Editing a Minibinder Against a Nudix Domain Protein, Trial by Trial

The target is a Nudix domain protein from Rhodobacterales.

Target sequence: MIKQLPISIPGARKGDVRSQFAALCYRVRRGKVQVLLITSRGSKRWIVPKGWPMNGQTPAKAALQEAWEEAGVTGRSVGGCLGVYSYDKTLPDKQVIPVVVLLYPVEVKALAKKFPEAGQRRRKWVSRKKAMKMVSEPELGRLIRDFDPRAGVTPDKNGAA

Starting binder sequence: EKTPEEMRRGIGRLYERFRELAAEEGIPVAPGDTSTDAGLERTLRRFYRVLARAYREDPERGSRIATELMKDPDVEAVYVEVMVQAQ

Predicted structure:
């Protein structure tokens, strides 16, 4: 009788868990993978660009949009979810909830000088090993360590490389 | 996929995969019920509650479960749709 996905789950956001989408922004230079880290605005910790879900966008597109807004990244989405990490968020009422973050790869074409959050965060290109040591979440560090955008091509096409 | 029936079946698959992964991590989760609207709501609330607890107790375990869960693109799509609507 009731229509629908009873998609509305009252209070779920307040008492359980919330989700964000994050961008693992990368480039390949001289055969080496570098990733882009940014500082959080509050505690100045090294993180990847991330944000809440956006209506009408896929998670990969939402991650790419956050990479633009927070880090000035222009580029493209290159595949599906790499994995999941989490952090704790303190809500205005002092309740602490886990935020579950889905990570998506973004191939960077360029970094803009003018973008929505320019001047609010530092940004830095680092190796995967260094990024793993810089981020606070062990799970994110492992996802970065294991990320290899050069893999997955057929051996025939990569011959000498 | 976007029909109510497709979404209901998708939530069933999401929940059952979650149960398998949680059990592998030592977290028993009761069977879900997606045959009625009331059952579906209880099933989704249990999913969120157990996932949140797994993260609070051991973030690495929570992340292992969630990462494996998201390896299936169909399951990922259902999870995202549910979370978008809940948030």
């Amino acid at each position: 009788m009731i229509k629908q996905l009873p998609i509305s789950i009252p209070g779920a956001r307040k008492g359980d868990v919330r989700s964000q989408f994050a961008a693992l922004c990368y480039r390949v230079r001289r055969g080496k993978v570098q990733v882009l880290l940014i500082t959080s605005r509050g505690s100045k910790r090294w993180i990847v660009p991330k944000g809440w879900p956006m209506n009408g966008q896929t998670p990969a597109k939402a991650a790419l949009q956050e990479a633009w807004e927070e880090a000035g990244v222009t580029g493209r989405s290159v595949g599906g979810c790499l994995g999941v990490y989490s952090y704790d968020k303190t809500l205005p009422d002092k309740q602490v909830i886990p935020v579950v973050v889905l990570l998506y790869p973004v191939e960077v074409k360029a970094l803009a000088k003018k973008f929505p959050e320019a001047g609010q965060r530092r940004r830095k290109w680092v190796s995967r090993k260094k990024a793993m040591k810089m981020v606070s979440e062990p799970e994110l560090g492992r996802l970065i360590r294991d990320f290899d955008p050069r893999a997955g091509v057929t051996p025939d096409k990569n011959g000498a490389a | 996929e976007k029909t109510p029936e497709e979404m209901r079946r998708g939530i069933g698959r999401l929940y059952e995969r979650f149960r398998e992964l949680a059990a592998e991590e030592g977290i028993p989760v009761a069977p879900g019920d997606t045959s009625t609207d009331a059952g579906l709501e209880r099933t989704l609330r249990r999913f969120y509650r157990v996932l949140a607890r797994a993260y609070r107790e051991d973030p690495e375990r929570g992340s292992r479960i969630a990462t494996e869960l998201m390896k299936d693109p169909d399951v990922e799509a259902v999870y995202v749709e549910v979370m978008v609507q809940a948030q």

Every structure and binding effect described here was computed from predicted models; none was measured in a laboratory.

The first trial made one substitution in the binder's third helix, Met70 to Val. It underperformed the starting design in silico. Met70 had packed against the target's Cys81 and Leu102, while Val70 only grazed Cys81, Gly83 and Val84. Valine's shorter side chain probably fills less of this space. Contacts from the binder's Glu76, Tyr79 and Met83 also thinned, and the starting design remained the current lead.

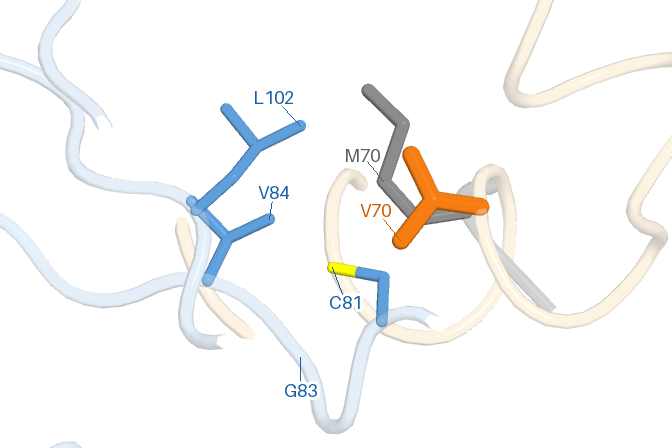
Met70 to Val, with the old side chain in gray, the new one in orange and the target's Cys81, Gly83, Val84 and Leu102 in blue. Dashes in these pictures mark polar contacts in a single prediction; the description keeps to bonds found in a majority of the models.

Next came Leu44 to Phe, in the binder's second helix. This substitution underperformed the current lead in silico, so Leu44 stayed. The leucine had packed on the target's Ile9; the phenylalanine made only slight contact with it, and the binder's Tyr55 lost its packing on Pro98. Both side chains are nonpolar, so the larger, flatter aromatic ring may simply suit this spot less well.

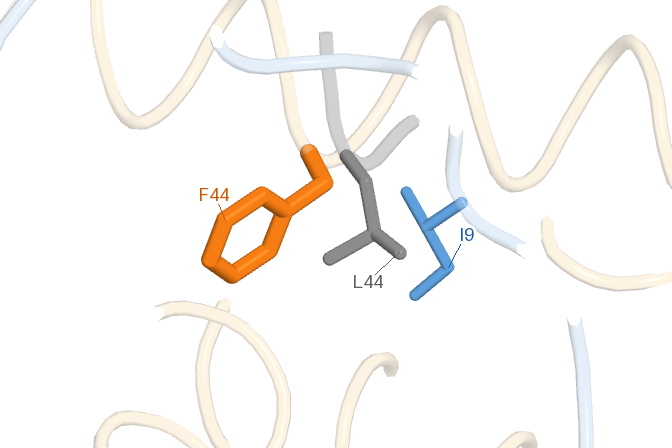
Leu44 to Phe, beside the target's Ile9.

The third trial paired Arg56 to Lys, in helix 2, with Gln85 to Ala, in helix 4. Together they outperformed the current lead in silico, and both were carried forward. Arg56 had only brushed the target's Asp16, and Lys56 made no lasting contact. Gln85 had lightly touched Leu5 and Ile7, whereas Ala85 packed on Ile9, perhaps because a small nonpolar side chain is more at home beside isoleucine. Elsewhere, the binder's Met7 gained packing on Ile7, and Leu44 and Arg45 gained it on Pro10, while Gln87 lost Pro53. The pair was never split, so neither substitution can claim the credit.

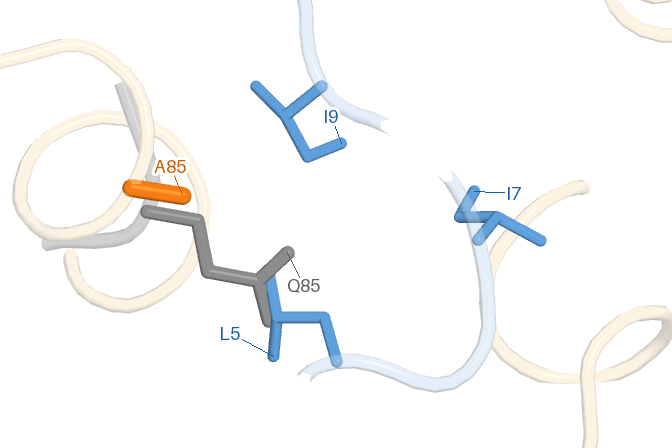
Gln85 to Ala, with the target's Leu5, Ile7 and Ile9.

Arg49 to Glu and Leu51 to Ile, both in helix 2, were tried together. They performed about on par with the current lead in silico and were not kept. Arg49's faint contact with the target's Asp16 vanished, as did Leu51's packing on Val17. Met7 exchanged Ile7 for Leu5, and Leu44 and Arg45 let go of Pro10, but the binder's Glu60 and Val84 gained packing on Glu139 and Ile2. These gains may have offset the losses.

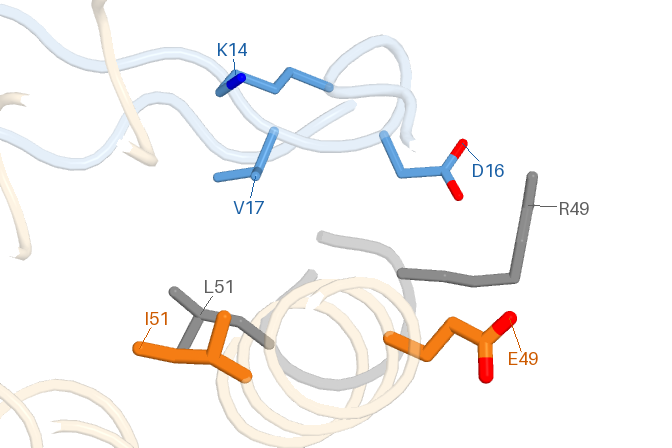
Leu51 to Ile and Arg49 to Glu, near the target's Lys14, Asp16 and Val17.

Thr3 to Trp altered the loop just before the binder's first helix. The substitution underperformed by a wide margin in silico, and Thr3 was retained. Thr3 had lightly touched the target's Pro6. Trp3 did find a nonpolar partner in Ile9, but the binder's predicted position shifted, and Pro4 and Met7 lost their packing on Pro6, as Met7 did on Ile7. Tryptophan's much greater bulk may have displaced this end of the binder.

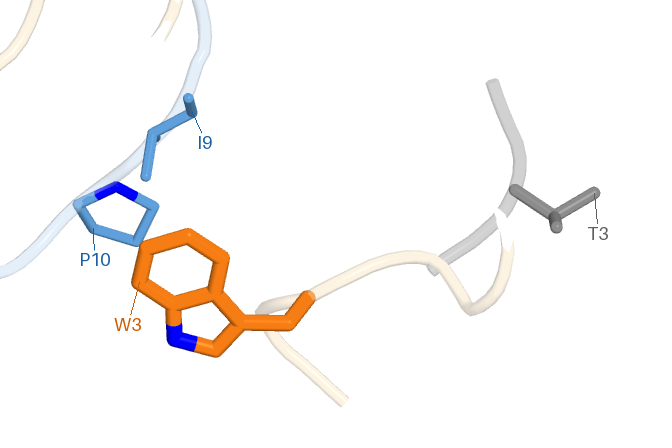
Thr3 to Trp, with the old binder laid onto the new pose, near the target's Ile9 and Pro10.

Another trial combined Leu40 to Phe, in helix 2, with Glu60 to Leu, at helix 3. The pair fell far short of the current lead in silico and was dropped. Residue 40 packed on the target's Ile7 before and after. At position 60, a salt bridge with Arg142 and a hydrogen bond from the binder's backbone to Glu139 gave way to packing on Pro138 and Glu139. Leucine has no charge with which to hold Arg142, a likely part of the loss, though Met7 and Leu44 also lost contacts and the trial cannot apportion blame.

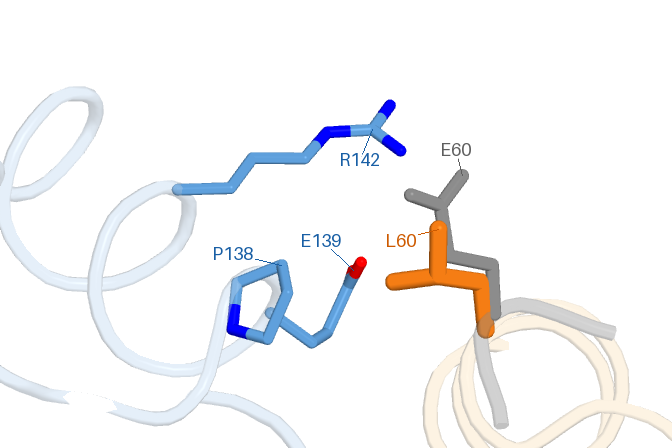
Glu60 to Leu, with the target's Pro138, Glu139 and Arg142.

Val75 to Leu was a substitution in helix 4. It came out about level with the current lead in silico, which stayed unchanged. Neither side chain made lasting contact with the target, so an added bit of nonpolar bulk here had little to act on at the interface.

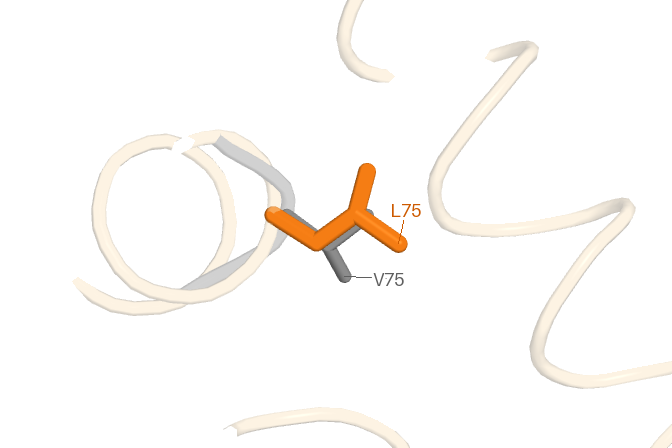
Val75 to Leu, with no target residue close enough to be drawn.

In helix 3, Ser63 to Thr was tested alone. Its in silico performance was about the same as the current lead's, and serine was kept. Ser63 packed on the target's Glu139; Thr63 kept that packing and added a hydrogen bond to the same residue, as its retained hydroxyl allows. Against this, Glu60 lost its backbone hydrogen bond to Glu139, Ala66 its packing on Val84, and Thr67 its hydrogen bond to the backbone of Val84. The local gain was probably cancelled nearby.

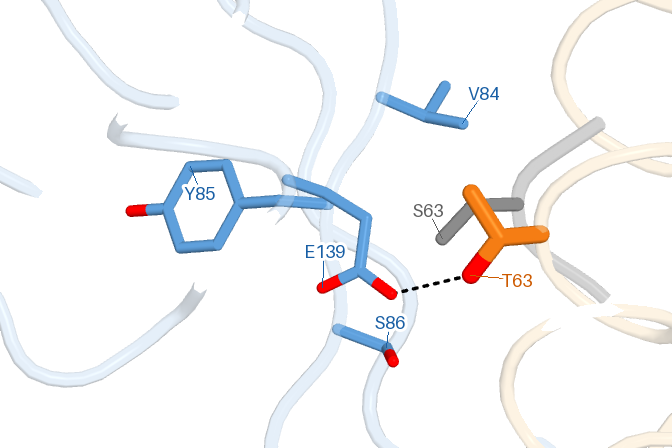
Ser63 to Thr, with the target's Val84, Tyr85, Ser86 and Glu139.

Pro4 to Tyr, in helix 1, was joined with Glu41 to Ile, in helix 2. This combination underperformed the current lead in silico, and neither substitution was adopted. Pro4 had packed on the target's Pro6, but Tyr4 made no steady contact. Glu41 had packed on Pro10, while Ile41 just grazed Ile9. Met7, Leu40 and Leu44 lost contacts too. Greater size or nonpolar character evidently did not secure a place here, though the two effects cannot be separated.

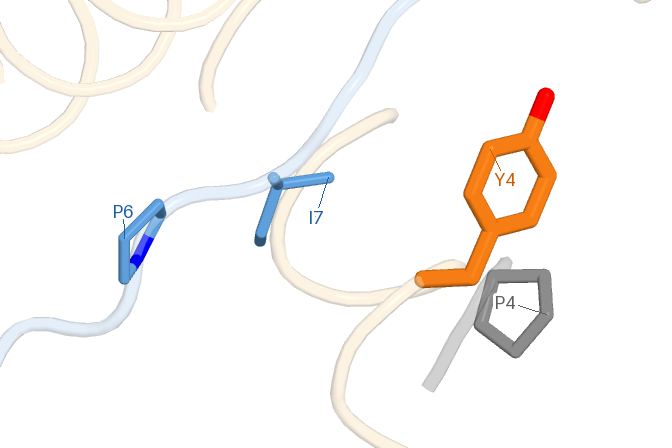
Pro4 to Tyr, beside the target's Pro6 and Ile7.

Arg8 to His, in helix 1, and Ala86 to Gly, near the end of helix 4, made up the next trial. They underperformed the current lead in silico and were set aside. Arg8 had touched Ile7 only lightly, and His8 not steadily at all. Ala86 had packed on the target's Gly11 and shared a backbone-to-backbone hydrogen bond with Ala12; Gly86 kept neither, making slight contact with Lys14 instead. Removing alanine's small side chain may have loosened this contact, but Arg45 also lost its hydrogen bond to the backbone of Gly11, and the trial was a double one.

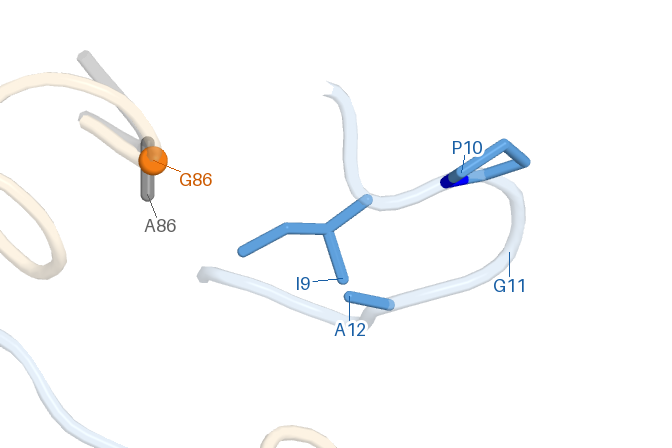
Ala86 to Gly, with the target's Ile9, Pro10, Gly11 and Ala12.

Val82 to Arg placed a long, charged side chain in helix 4. It underperformed heavily in silico, leaving Val82 in place. The valine had packed on the target's Ile9. Arg82 packed on Ile7 instead and hydrogen-bonded to its backbone, yet Pro4 and Met7 lost Pro6, and Leu44 lost Pro10. A likely reason is that a charge is costly among so many nonpolar residues, a cost one new hydrogen bond did not repay.

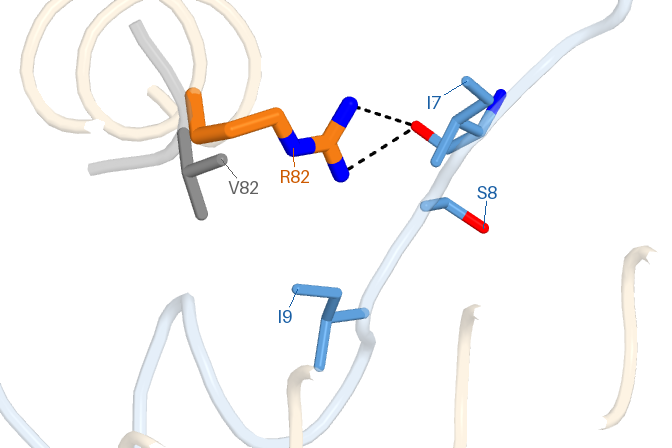
Val82 to Arg, near the target's Ile7, Ser8 and Ile9.

Two helix 4 substitutions followed together, Glu76 to Met and Ala86 to Met. They did far worse than the current lead in silico and were rejected. Glu76 had packed on and hydrogen-bonded to the target's Tyr104; Met76, which cannot replace that bond with its side chain, packed on Cys81. Met86 still packed on Ala12, but lost the contact with Gly11 and the backbone pairing with Ala12. Glu41 and Leu44 lost packing as well. How much each substitution contributed is unknown.

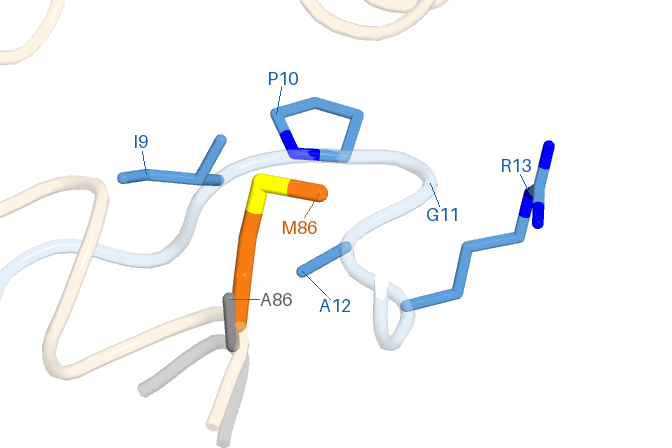
Ala86 to Met, with the target's Ile9, Pro10, Gly11, Ala12 and Arg13.

Arg45 to Asp reversed a charge in helix 2. The substitution underperformed in silico, and the arginine stayed. Arg45 had packed on the target's Pro10 and Arg13 and hydrogen-bonded to the backbone of Gly11, despite sitting near the like charge of Arg13. Asp45, opposite in charge, only skimmed Arg13. Its shorter side chain probably reaches less of the loop, and the binder's Tyr48 lost contacts with Pro10 and Asp16.

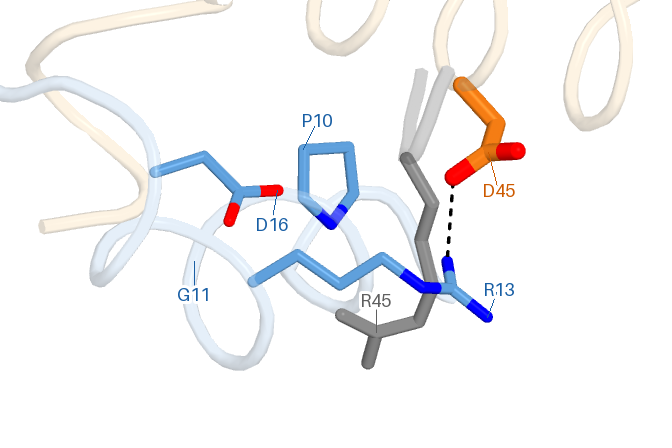
Arg45 to Asp, with the target's Pro10, Gly11, Arg13 and Asp16.

Position 45 was revisited with Arg45 to Gln, alongside Met83 to Tyr in helix 4. The pair underperformed the current lead in silico and was not carried forward. Gln45 held no steady contact. Tyr83, by contrast, kept Ser19, added packing on Lys14, Arg18 and Pro53, and gained hydrogen bonds with Lys14 and the backbone of Ser19. The losses at Arg45, and of packing by Pro4 and Leu44, may have outweighed this, but the contacts do not settle it.

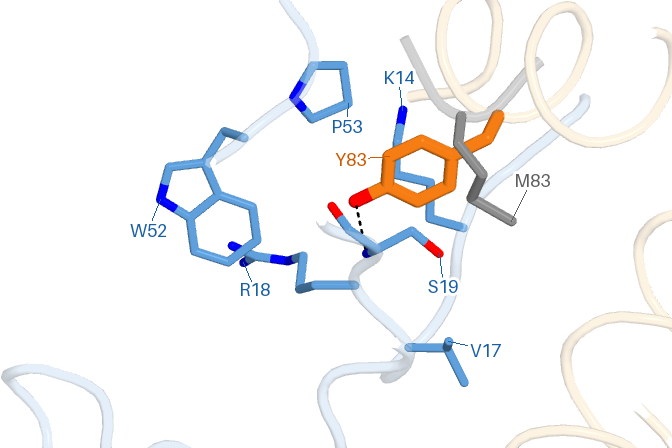
Met83 to Tyr, with the target's Lys14, Val17, Arg18, Ser19, Trp52 and Pro53.

Thr67 to Glu, in helix 3, performed about equally with the current lead in silico, and threonine was retained. Thr67 had packed on the target's Gly83 and hydrogen-bonded to the backbone of Val84. Glu67 gave these up for a salt bridge with Arg142, but also sat near the like charge of Glu139. Attraction and repulsion may have roughly balanced, amid mixed changes at neighboring residues.

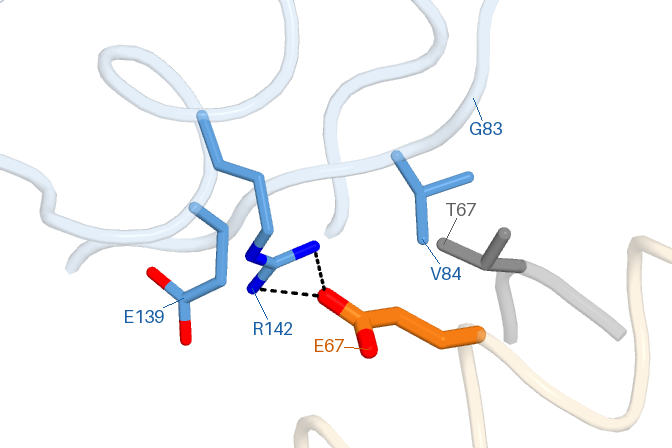
Thr67 to Glu, with the target's Gly83, Val84, Glu139 and Arg142.

Tyr55 to Phe removed a single hydroxyl from helix 2. The substitution outperformed the current lead in silico and was carried forward. Tyr55 had packed on the target's Ser86, Pro98 and Val100; Phe55 kept Ser86 and Val100, lost Pro98, and added Val84 and Tyr85. Without a polar hydroxyl, the ring may suit this largely nonpolar patch better. Ser63 also gained a hydrogen bond to the backbone of Val84, and Tyr48 gained packing on Val17, while Arg45 lost Pro10.

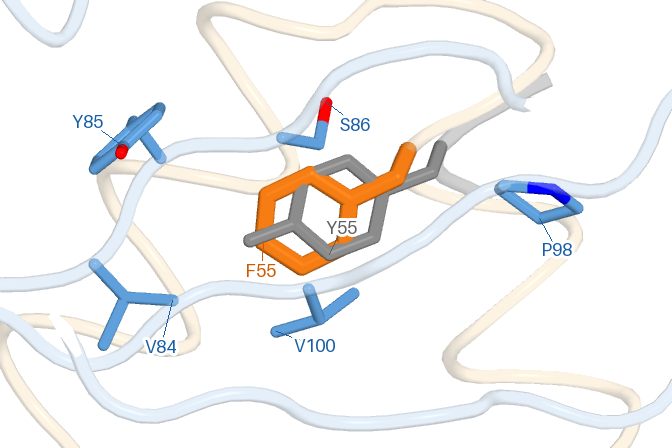
Tyr55 to Phe, with the target's Val84, Tyr85, Ser86, Pro98 and Val100.

That last design, carrying Arg56 to Lys, Gln85 to Ala and Tyr55 to Phe, was the overall best, and it far outperformed the starting binder in silico.

Final binder sequence: EKTPEEMRRGIGRLYERFRELAAEEGIPVAPGDTSTDAGLERTLRRFYRVLARAFKEDPERGSRIATELMKDPDVEAVYVEVMVAAQ

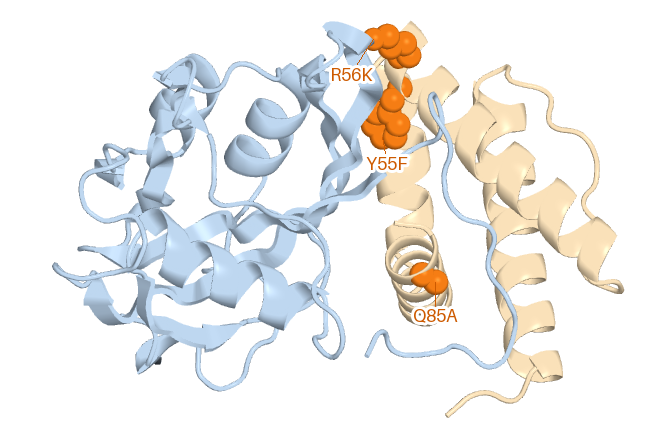
The whole final complex, with the target in pale blue, the binder in pale orange and the side chains that differ from the start as orange spheres.

What does this target want from a binder? Along its Leu5 to Pro10 stretch, the predictions favor compact nonpolar side chains: Leu44 over phenylalanine, Val82 over arginine, and no tryptophan at position 3. Ala85 fits this pattern, though it arrived with Lys56. At position 45, the predictions favor an arginine that reaches the backbone of Gly11; aspartate did worse alone, and glutamine did worse alongside another change. Ala86 is best left alone, since glycine and methionine both fared badly, each in a pair.

On the strands, Phe55 and Met70 supply nonpolar packing, and the predictions favor them over tyrosine and valine. Glu60 near Arg142 and Glu76 beside Tyr104 look worth keeping as polar partners, though their replacements were only tested in pairs. Positions 63 and 67 seem more tolerant, with threonine and glutamate respectively changing little. The broader caution is to avoid bulk or charge that disturbs the nonpolar contacts, and not to judge a substitution by its new contacts alone: several gained some and still fared worse.